# Side-chain swaps in a minibinder for an Aerococcaceae sensory transduction regulator

The target was a sensory transduction regulator from Aerococcaceae, possibly a single domain of it.

Target sequence: MSQFKEKFEQLLNEKKLPAKYQEIQKGNHLYRFQFRVSKERVLIVELIIQETDEANFDAQIIYRHVHMLSDYSRQQRALELINELNGARTGYYSLYLAGDGEIYLRNLMRSTQDPLPLYETLVVGSSIARGLQSTFIEELGVSAPIK

Starting binder sequence: MATAFDPKTGRSVEFDPENDDPFIVAFLELYAKNPHDPLFQYLFDDLLDEIKDEIEEGRRARQ

Structure prediction before any mutation:
């Protein structure tokens, strides 16, 4: 794992993608990134990498607050839209609605010691999340502020 | 300055690897190397126009 972390962090530096790192429960590794999705919105990406002695490991990427449901009476429309988008617009990623009205985009993948696939998945998902902004606003209204 | 070209639509996006948003730059560099990848064609048909607008707005805000 330490060799992977070093290679991945070097790749992030070469690509100028600054991250905030934190060790979390069970020694797992959390990276947080900021990315702009519109003129007025900057979102957080959370990447969790499994600590393990095995060559392959799990990685989870969550693009937070892709939308924030402002009117909970629209919950059924939100779930229907999410189901449609998951079938057509999200590729290797899935959208979910959390209990607090947060809509987020998630990928869970099996990674190797090569950092490139994880880097590519991180980057592609940011563009999917960005591309969905107008769809969510048109169908569900203006996104509520992030609390 | 660099350019990402979409051969399907004939559109292009100019971007500055040093100053534009790092995630946008990373995506456009990946896109430029894989312009015929079915995933990019399927998921991102209209995305380049939105990205171009975000780049232009970001430059204006920095100036």
């Amino acid at each position: 794992m330490s060799q992977f972390k070093e290679k991945f962090e070097q790749l992030l530096n070469e690509k100028k993608l600054p991250a905030k790192y934190q060790e979390i429960q069970k020694g797992n590794h959390l990276y947080r990134f900021q990315f702009r999705v519109s003129k007025e919105r900057v979102l957080i990406v959370e990447l969790i990498i499994q600590e393990t002695d095995e060559a392959n490991f799990d990685a989870q990427i969550i693009y937070r607050h892709v939308h924030m449901l402002s009117d909970y009476s629209r919950q059924q429309r939100a779930l229907e839209l999410i189901n449609e988008l998951n079938g057509a617009r999200t590729g290797y990623y899935s959208l979910y609605l959390a209990g607090d009205g947060e809509i987020y985009l998630r990928n869970l993948m099996r990674s190797t010691q090569d950092p490139l696939p994880l880097y590519e998945t991180l980057v592609v998902g940011s563009s999917i999340a960005r591309g969905l902004q107008s769809t969510f606003i048109e169908e569900l209204g203006v996104s509520a502020p992030i609390k | 300055m660099a350019t990402a070209f979409d051969p399907k639509t004939g559109r292009s996006v100019e971007f500055d690897p040093e100053n534009d948003d790092p995630f946008i730059v990373a995506f456009l560099e990946l896109y430029a190397k894989n312009p015929h990848d079915p995933l990019f064609q399927y998921l991102f048909d209209d995305l380049l126009d939105e990205i171009k607008d975000e780049i232009e707005e970001g430059r204006r805000a920095r100036q």

All structures and binding outcomes here were computed rather than measured, with each verdict resting on a predicted interface.

## F23W

The binder's F23, on helix 1, sat among the target's L17, F33, F35, L122 and S126. With tryptophan in its place, the modelled interaction became much stronger, and this variant became the incumbent, the design to beat.

W23 kept those neighbours and added a hydrogen bond to the backbone of target Q34. Tryptophan has a larger ring system and an NH donor that phenylalanine lacks, so it probably filled this greasy pocket better while securing a polar group at its edge. Contacts also shifted along binder helix 2, where F44 reached target R89 and G131.

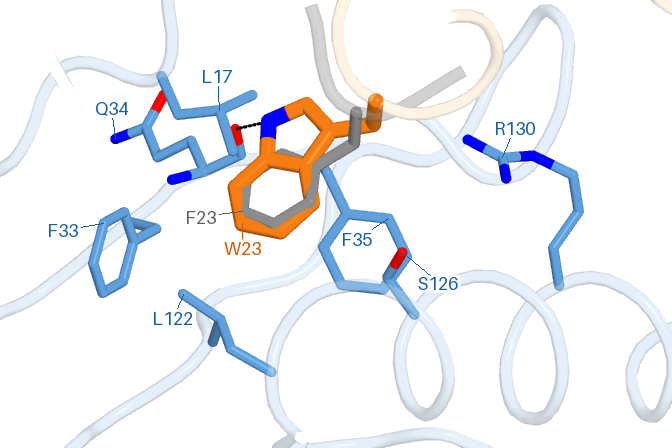
F23W among target L17, F33, Q34, F35 and L122, with the old side chain gray, the new one orange and target residues blue. Only one of the repeated predictions is pictured each time, with dashes for its possible hydrogen bonds; some don't hold up in repeat predictions, and the text doesn't count them.

## L39F

On binder helix 2, L39 touched the target's Y92, E120 and V124. The phenylalanine variant ranked worse and was set aside. F39 exchanged the E120 contact for one with target G91, while binder F44 lost target R89 and G131. The rigid ring may have nudged the helix out of position.

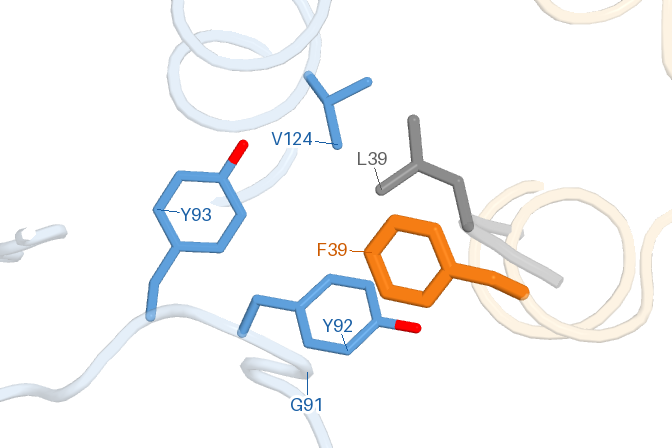
L39F near target G91, Y92 and V124, with the old binder superimposed on the new pose.

## E50H

Farther along helix 2, E50 only grazed target G131. Histidine left predicted binding about the same, and the incumbent stayed. H50 brushed target G131 and S134, apparently too lightly to matter.

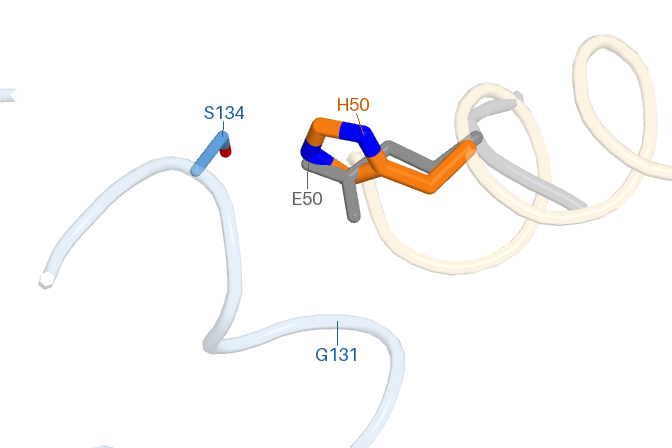
E50H beside target G131 and S134.

## A26L+E54P

Binder A26, on helix 1, rested against target V123, while E54, on helix 2, lay against target R130. Together these swaps were predicted to destabilize the complex severely, and neither was kept.

The binder could not be placed reliably, so there were no new contacts to interpret. Proline lacks the backbone NH that a helix uses for hydrogen bonding, and leucine needs more room than alanine. Either could have contributed.

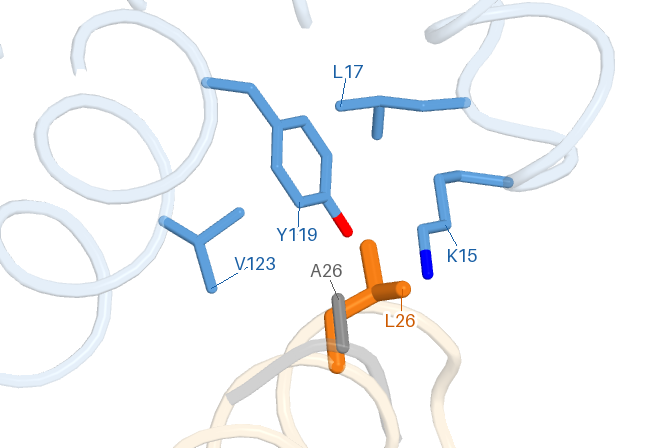
The A26L swap with target K15, L17, Y119 and V123.

## L39Q+E54N

Both swaps fell on helix 2, where L39 met target Y92, E120 and V124, and E54 met target R130. The variant ranked about level with the incumbent and was not adopted.

Q39 replaced leucine's packing with a hydrogen bond to E120, and N54 stayed against R130. The polar bond may have made up for the lost packing, although the two swaps could also have offset each other.

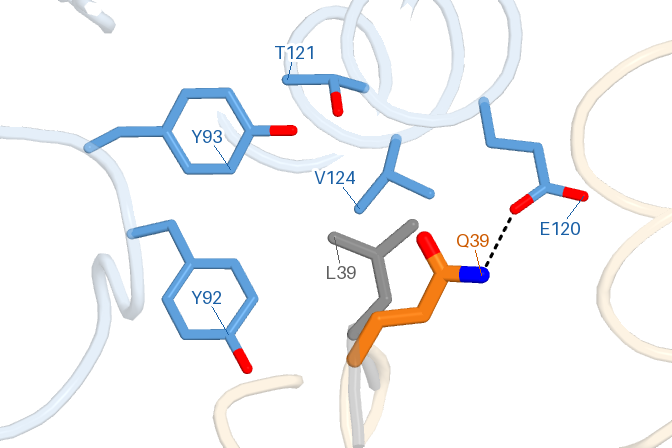
L39Q with target Y92, E120 and V124.

## F44M

The ring of F44, on helix 2, leaned against target R89, G131 and L132. Methionine was predicted to diminish binding, so phenylalanine remained. M44 found no lasting contact with the target, suggesting that a slender, flexible chain could not stand in for the broad ring despite being hydrophobic.

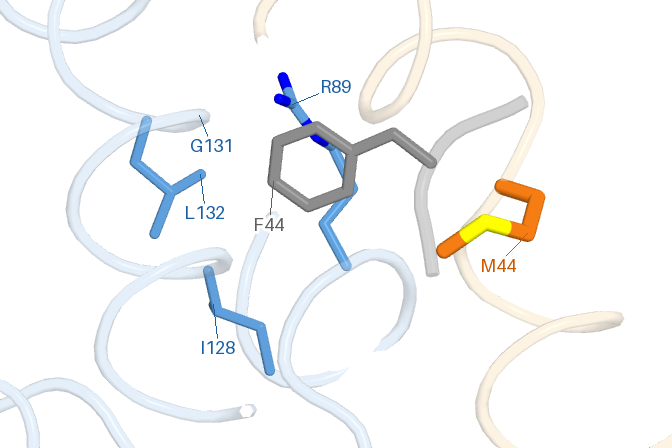
F44M near target R89, G131 and L132.

## Y42Q+D46L

A turn apart on helix 2, Y42 contacted target G91 and D46 skimmed target R89. This pair was predicted to stabilize the complex and joined F23W in the incumbent.

Q42 lightly touched target A88 and R89, while L46 settled against target G131. Glycine leaves a helix's surface exposed, and leucine plausibly made a better cover for it than charged aspartate. Elsewhere, binder P22, L39 and L43 gained contacts with target L17, I128 and S127, respectively, while some other contacts lapsed. Neither swap was made alone, so the gain belonged to the pair.

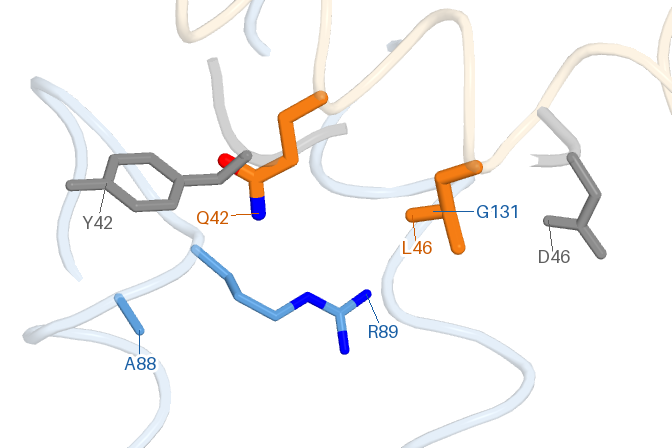
Y42Q+D46L with target A88, R89 and G131, the old binder overlaid on the new pose.

## Q42V

The newly installed Q42 had only glancing contact with target A88 and R89. With valine there, the modelled interaction weakened, and glutamine was retained. V42 had no consistent target partner, and binder L39 lost target I128. Valine is shorter, and its branching near the backbone suits helices poorly, so either reach or helix stability may have suffered.

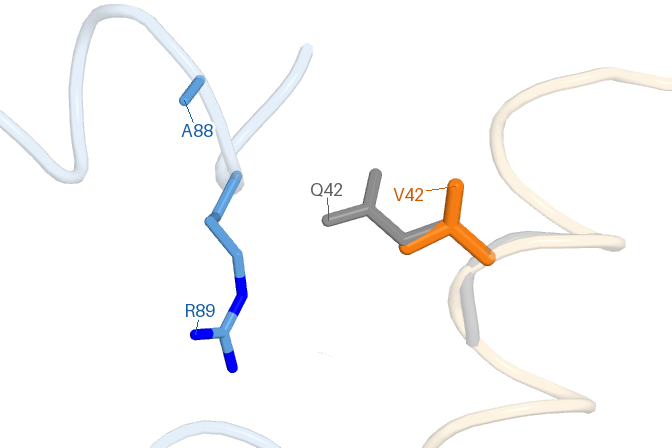
Q42V beside target A88 and R89.

## L30G

On helix 1, L30 nestled against target E120 and V123. The glycine variant was far less likely to bind, by the model, and was dropped. No trustworthy arrangement of the complex emerged. Glycine removes the side chain and loosens the backbone, so it probably cost both packing and helix stability.

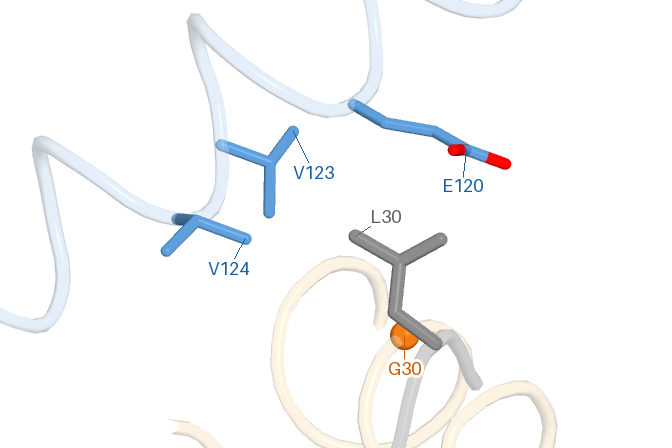
L30G with target E120, V123 and V124, the variant superimposed on the earlier design's pose.

## P22V

Near the start of helix 1, P22 lay against target K16 and L17. Valine made no appreciable difference to the ranking, so proline stayed. V22 touched the same residues, suggesting that either compact nonpolar side chain could serve.

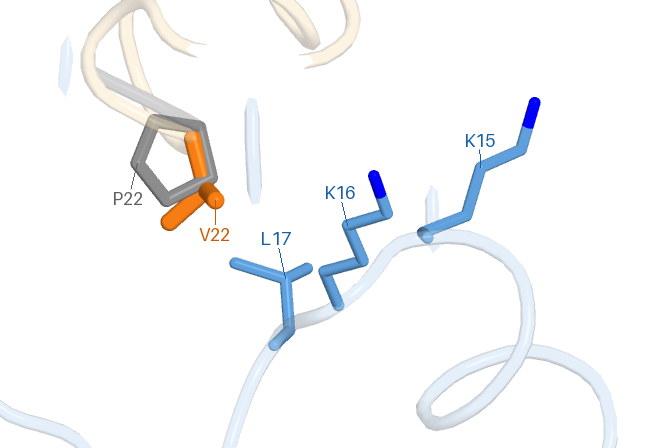
P22V alongside target K15, K16 and L17.

## L46M

Binder L46 covered target G131 from helix 2. Predicted binding held steady with methionine, and the incumbent was unchanged. M46 also covered G131. Unlike position 44, this site seemed to accept a flexible hydrophobic chain.

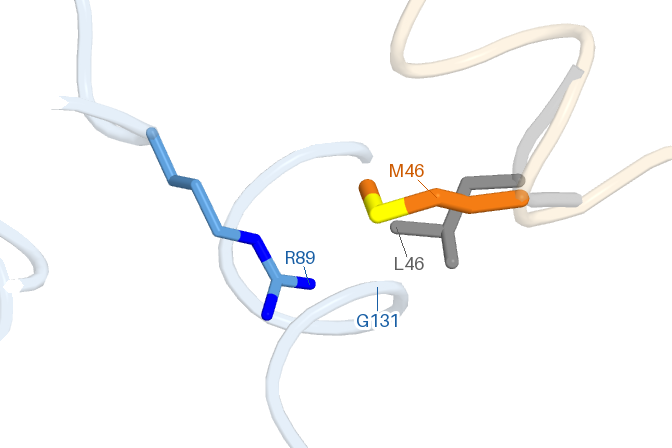
L46M near target R89 and G131.

## L43Y

L43, on helix 2, fitted against target S127 and I128. Swapping in tyrosine made the modelled interaction much weaker, and leucine was kept.

Y43 hydrogen-bonded to the backbone of target G91 and touched V124 and I128. However, binder P22, L39 and L46 lost their respective contacts with target L17, I128 and G131. Accommodating the long ring probably disturbed the wider fit, at a cost that the new hydrogen bond could not repay.

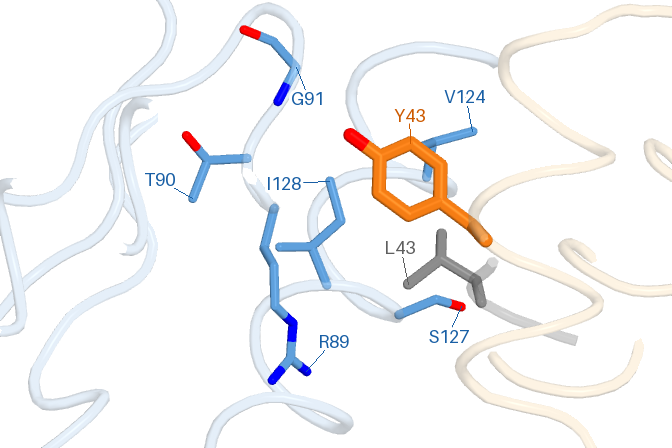
L43Y among target G91, V124, S127 and I128.

## L30G+L46A

This variant trimmed a leucine on each helix: L30, which touched target E120 and V123, and L46, which touched target G131. It ranked far worse and was discarded. The binder's placement was again uncertain. Because L30G alone had already caused a large drop, the result said little about alanine at position 46.

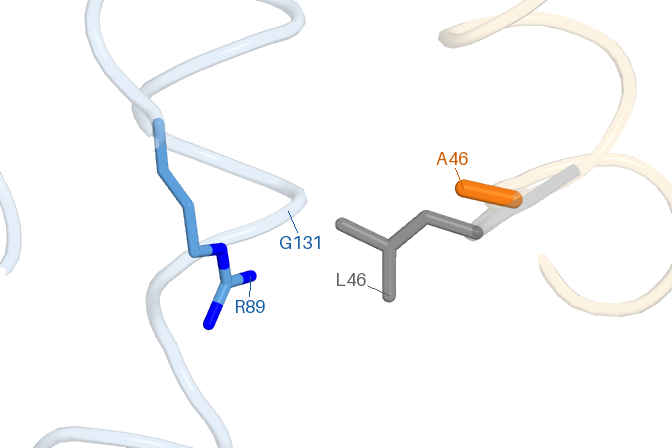
The L46A swap with target R89 and G131.

## E57D

Late in helix 2, E57 formed a salt bridge with target K39. The aspartate variant was about as likely to bind, by the model, and was not carried forward. D57 preserved the bridge, presumably because the long, flexible lysine could accommodate a shorter acid.

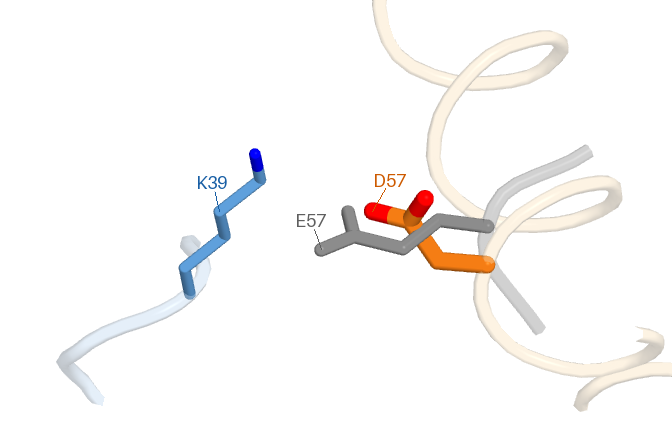
E57D opposite target K39.

## K52Q

K52, also on helix 2, had no persistent contact with the target. Glutamine left the ranking essentially unchanged, and lysine stayed. Q52 found no partner either, consistent with a position outside the interface.

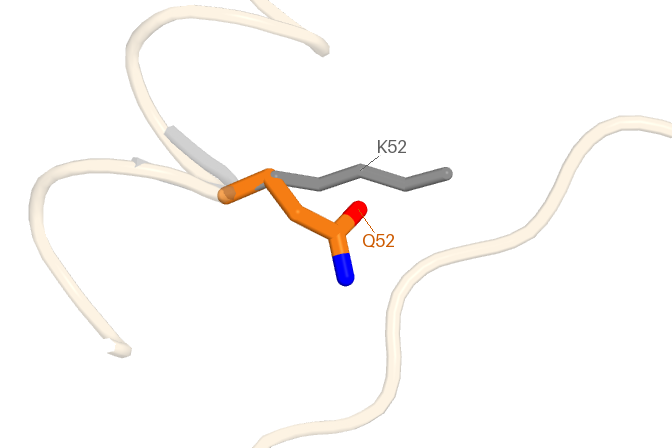
K52Q, with no target residue near enough to be drawn.

## E54F

In this incumbent, E54 on helix 2 formed a salt bridge with target R130. Phenylalanine was predicted to destabilize the complex and was rejected.

F54 lay against target R36 and S38 instead, and binder P22, L39 and L43 lost contacts, although others appeared. Neutral asparagine had been tolerated in an earlier pair, so the ring's bulk and its departure from R130 may have mattered more than the missing charge alone.

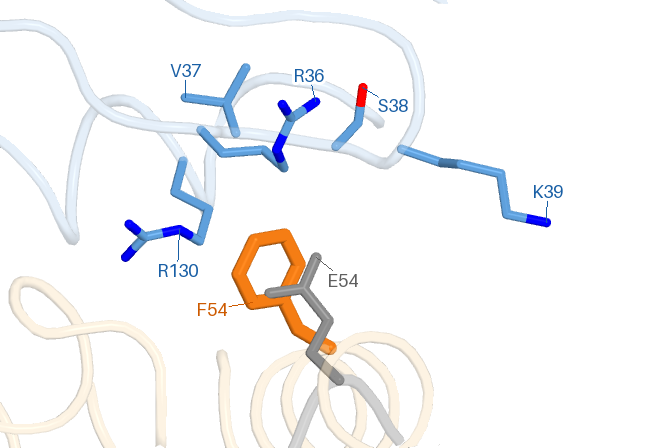
E54F with target R36, S38 and R130.

## L30H

Histidine took the place of L30, the helix 1 leucine against target E120 and V123. The swap was predicted to diminish binding sharply, leaving the incumbent in place.

H30 still touched E120 but traded V123 for target V124, while binder L39 and L47 lost target I128 and S127, respectively. Taken with the glycine result, this suggested that the site needed leucine's nonpolar shape, which a flat, polar ring could not supply.

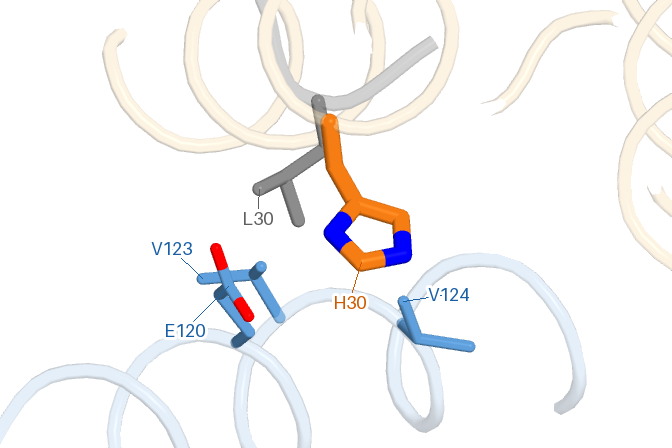
L30H beside target E120, V123 and V124.

## A26L

A26, the small helix 1 residue against target V123, was now swapped for leucine on its own. The variant ranked worse, so alanine remained.

L26 reached target K15, L17 and Y119 as well as V123, but the salt bridge between binder E29 and target K15 disappeared. The extra bulk may have crowded that lysine. The drop was milder than for A26L+E54P, hinting that proline had added harm, though the incumbents differed.

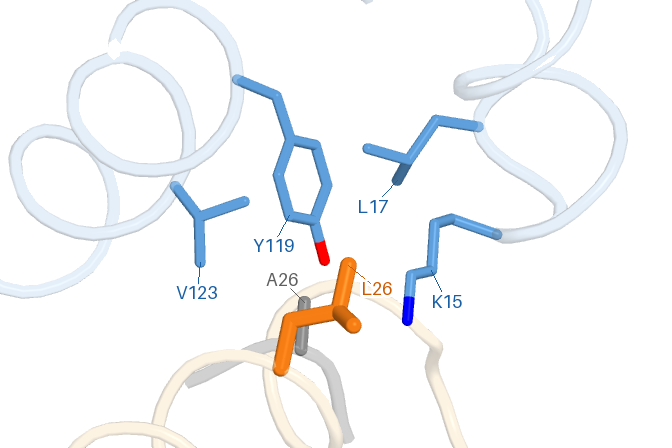
A26L among target K15, L17, Y119 and V123.

## F40L

On helix 2, F40 pressed against target V124. Leucine was predicted to boost binding, and this variant became the incumbent.

L40 only grazed V124, while neighbouring binder L39 gained target Y92 and lost I128. These contacts did not clearly explain the gain, though a smaller side chain might have let the helices settle more comfortably.

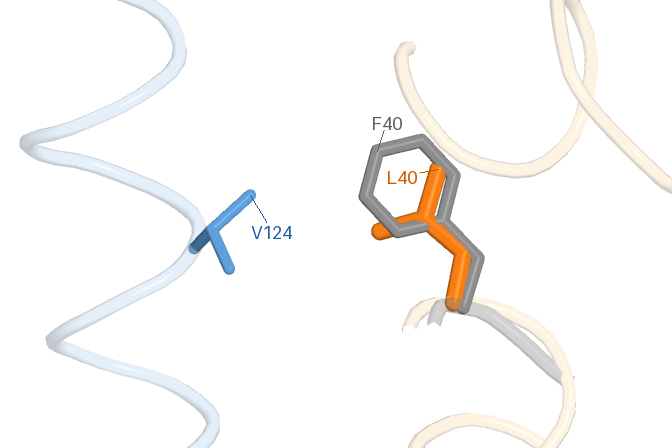
F40L next to target V124.

## The design with F23W+F40L+Y42Q+D46L

The best design overall carried these four swaps. It ranked far better than the starting binder, and its interface was predicted with confidence.

Final binder sequence: MATAFDPKTGRSVEFDPENDDPWIVAFLELYAKNPHDPLLQQLFDLLLDEIKDEIEEGRRARQ

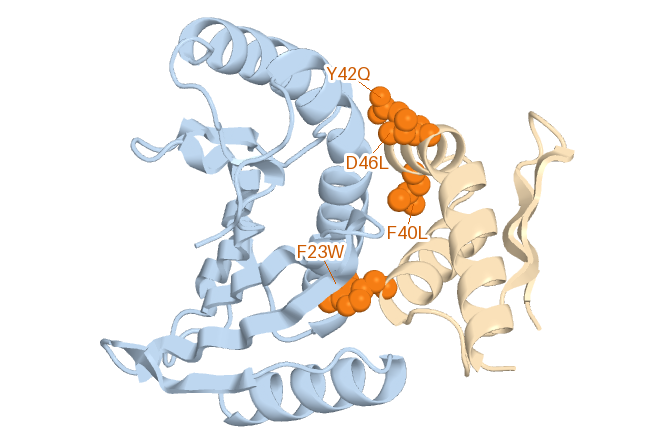
The whole final complex, with the target pale blue, the binder pale orange and the side chains changed by F23W+F40L+Y42Q+D46L as orange spheres.

## What this target wanted from a binder

The predictions favored a closely fitted hydrophobic face spread over two helices. On helix 1, the clearest preference was tryptophan at 23, lodged among target L17, F33, F35 and L122 and hydrogen-bonded to the Q34 backbone. Position 26 did better small, position 30 favored leucine, and position 22 accepted proline or valine. Binder F27 contacted target S127 but was never varied.

On helix 2, the predictions favored leucines at 39, 40 and 43, near target Y92, V124 and I128. Leucine or methionine at 46 covered target G131, and the untested L47 met target S127 and R130. Glutamine outranked valine at 42, and phenylalanine outranked methionine at 44, although neither position was among the final design's main contacts.

Around this face, binder acids paired with target bases: E18 with K16, E29 with K15, E50 and E54 with R130, and E57 with K39. Their individual worth was less certain, and aspartate served about as well at 57.

The predictions argued against added bulk at 26, aromatic rings at 39, 43 or 54, glycine or histidine at 30, and possibly proline within helix 2. Several lower-ranked variants gained a local contact while losing others elsewhere, so the model appeared to favor side chains that suited the fit of the whole interface.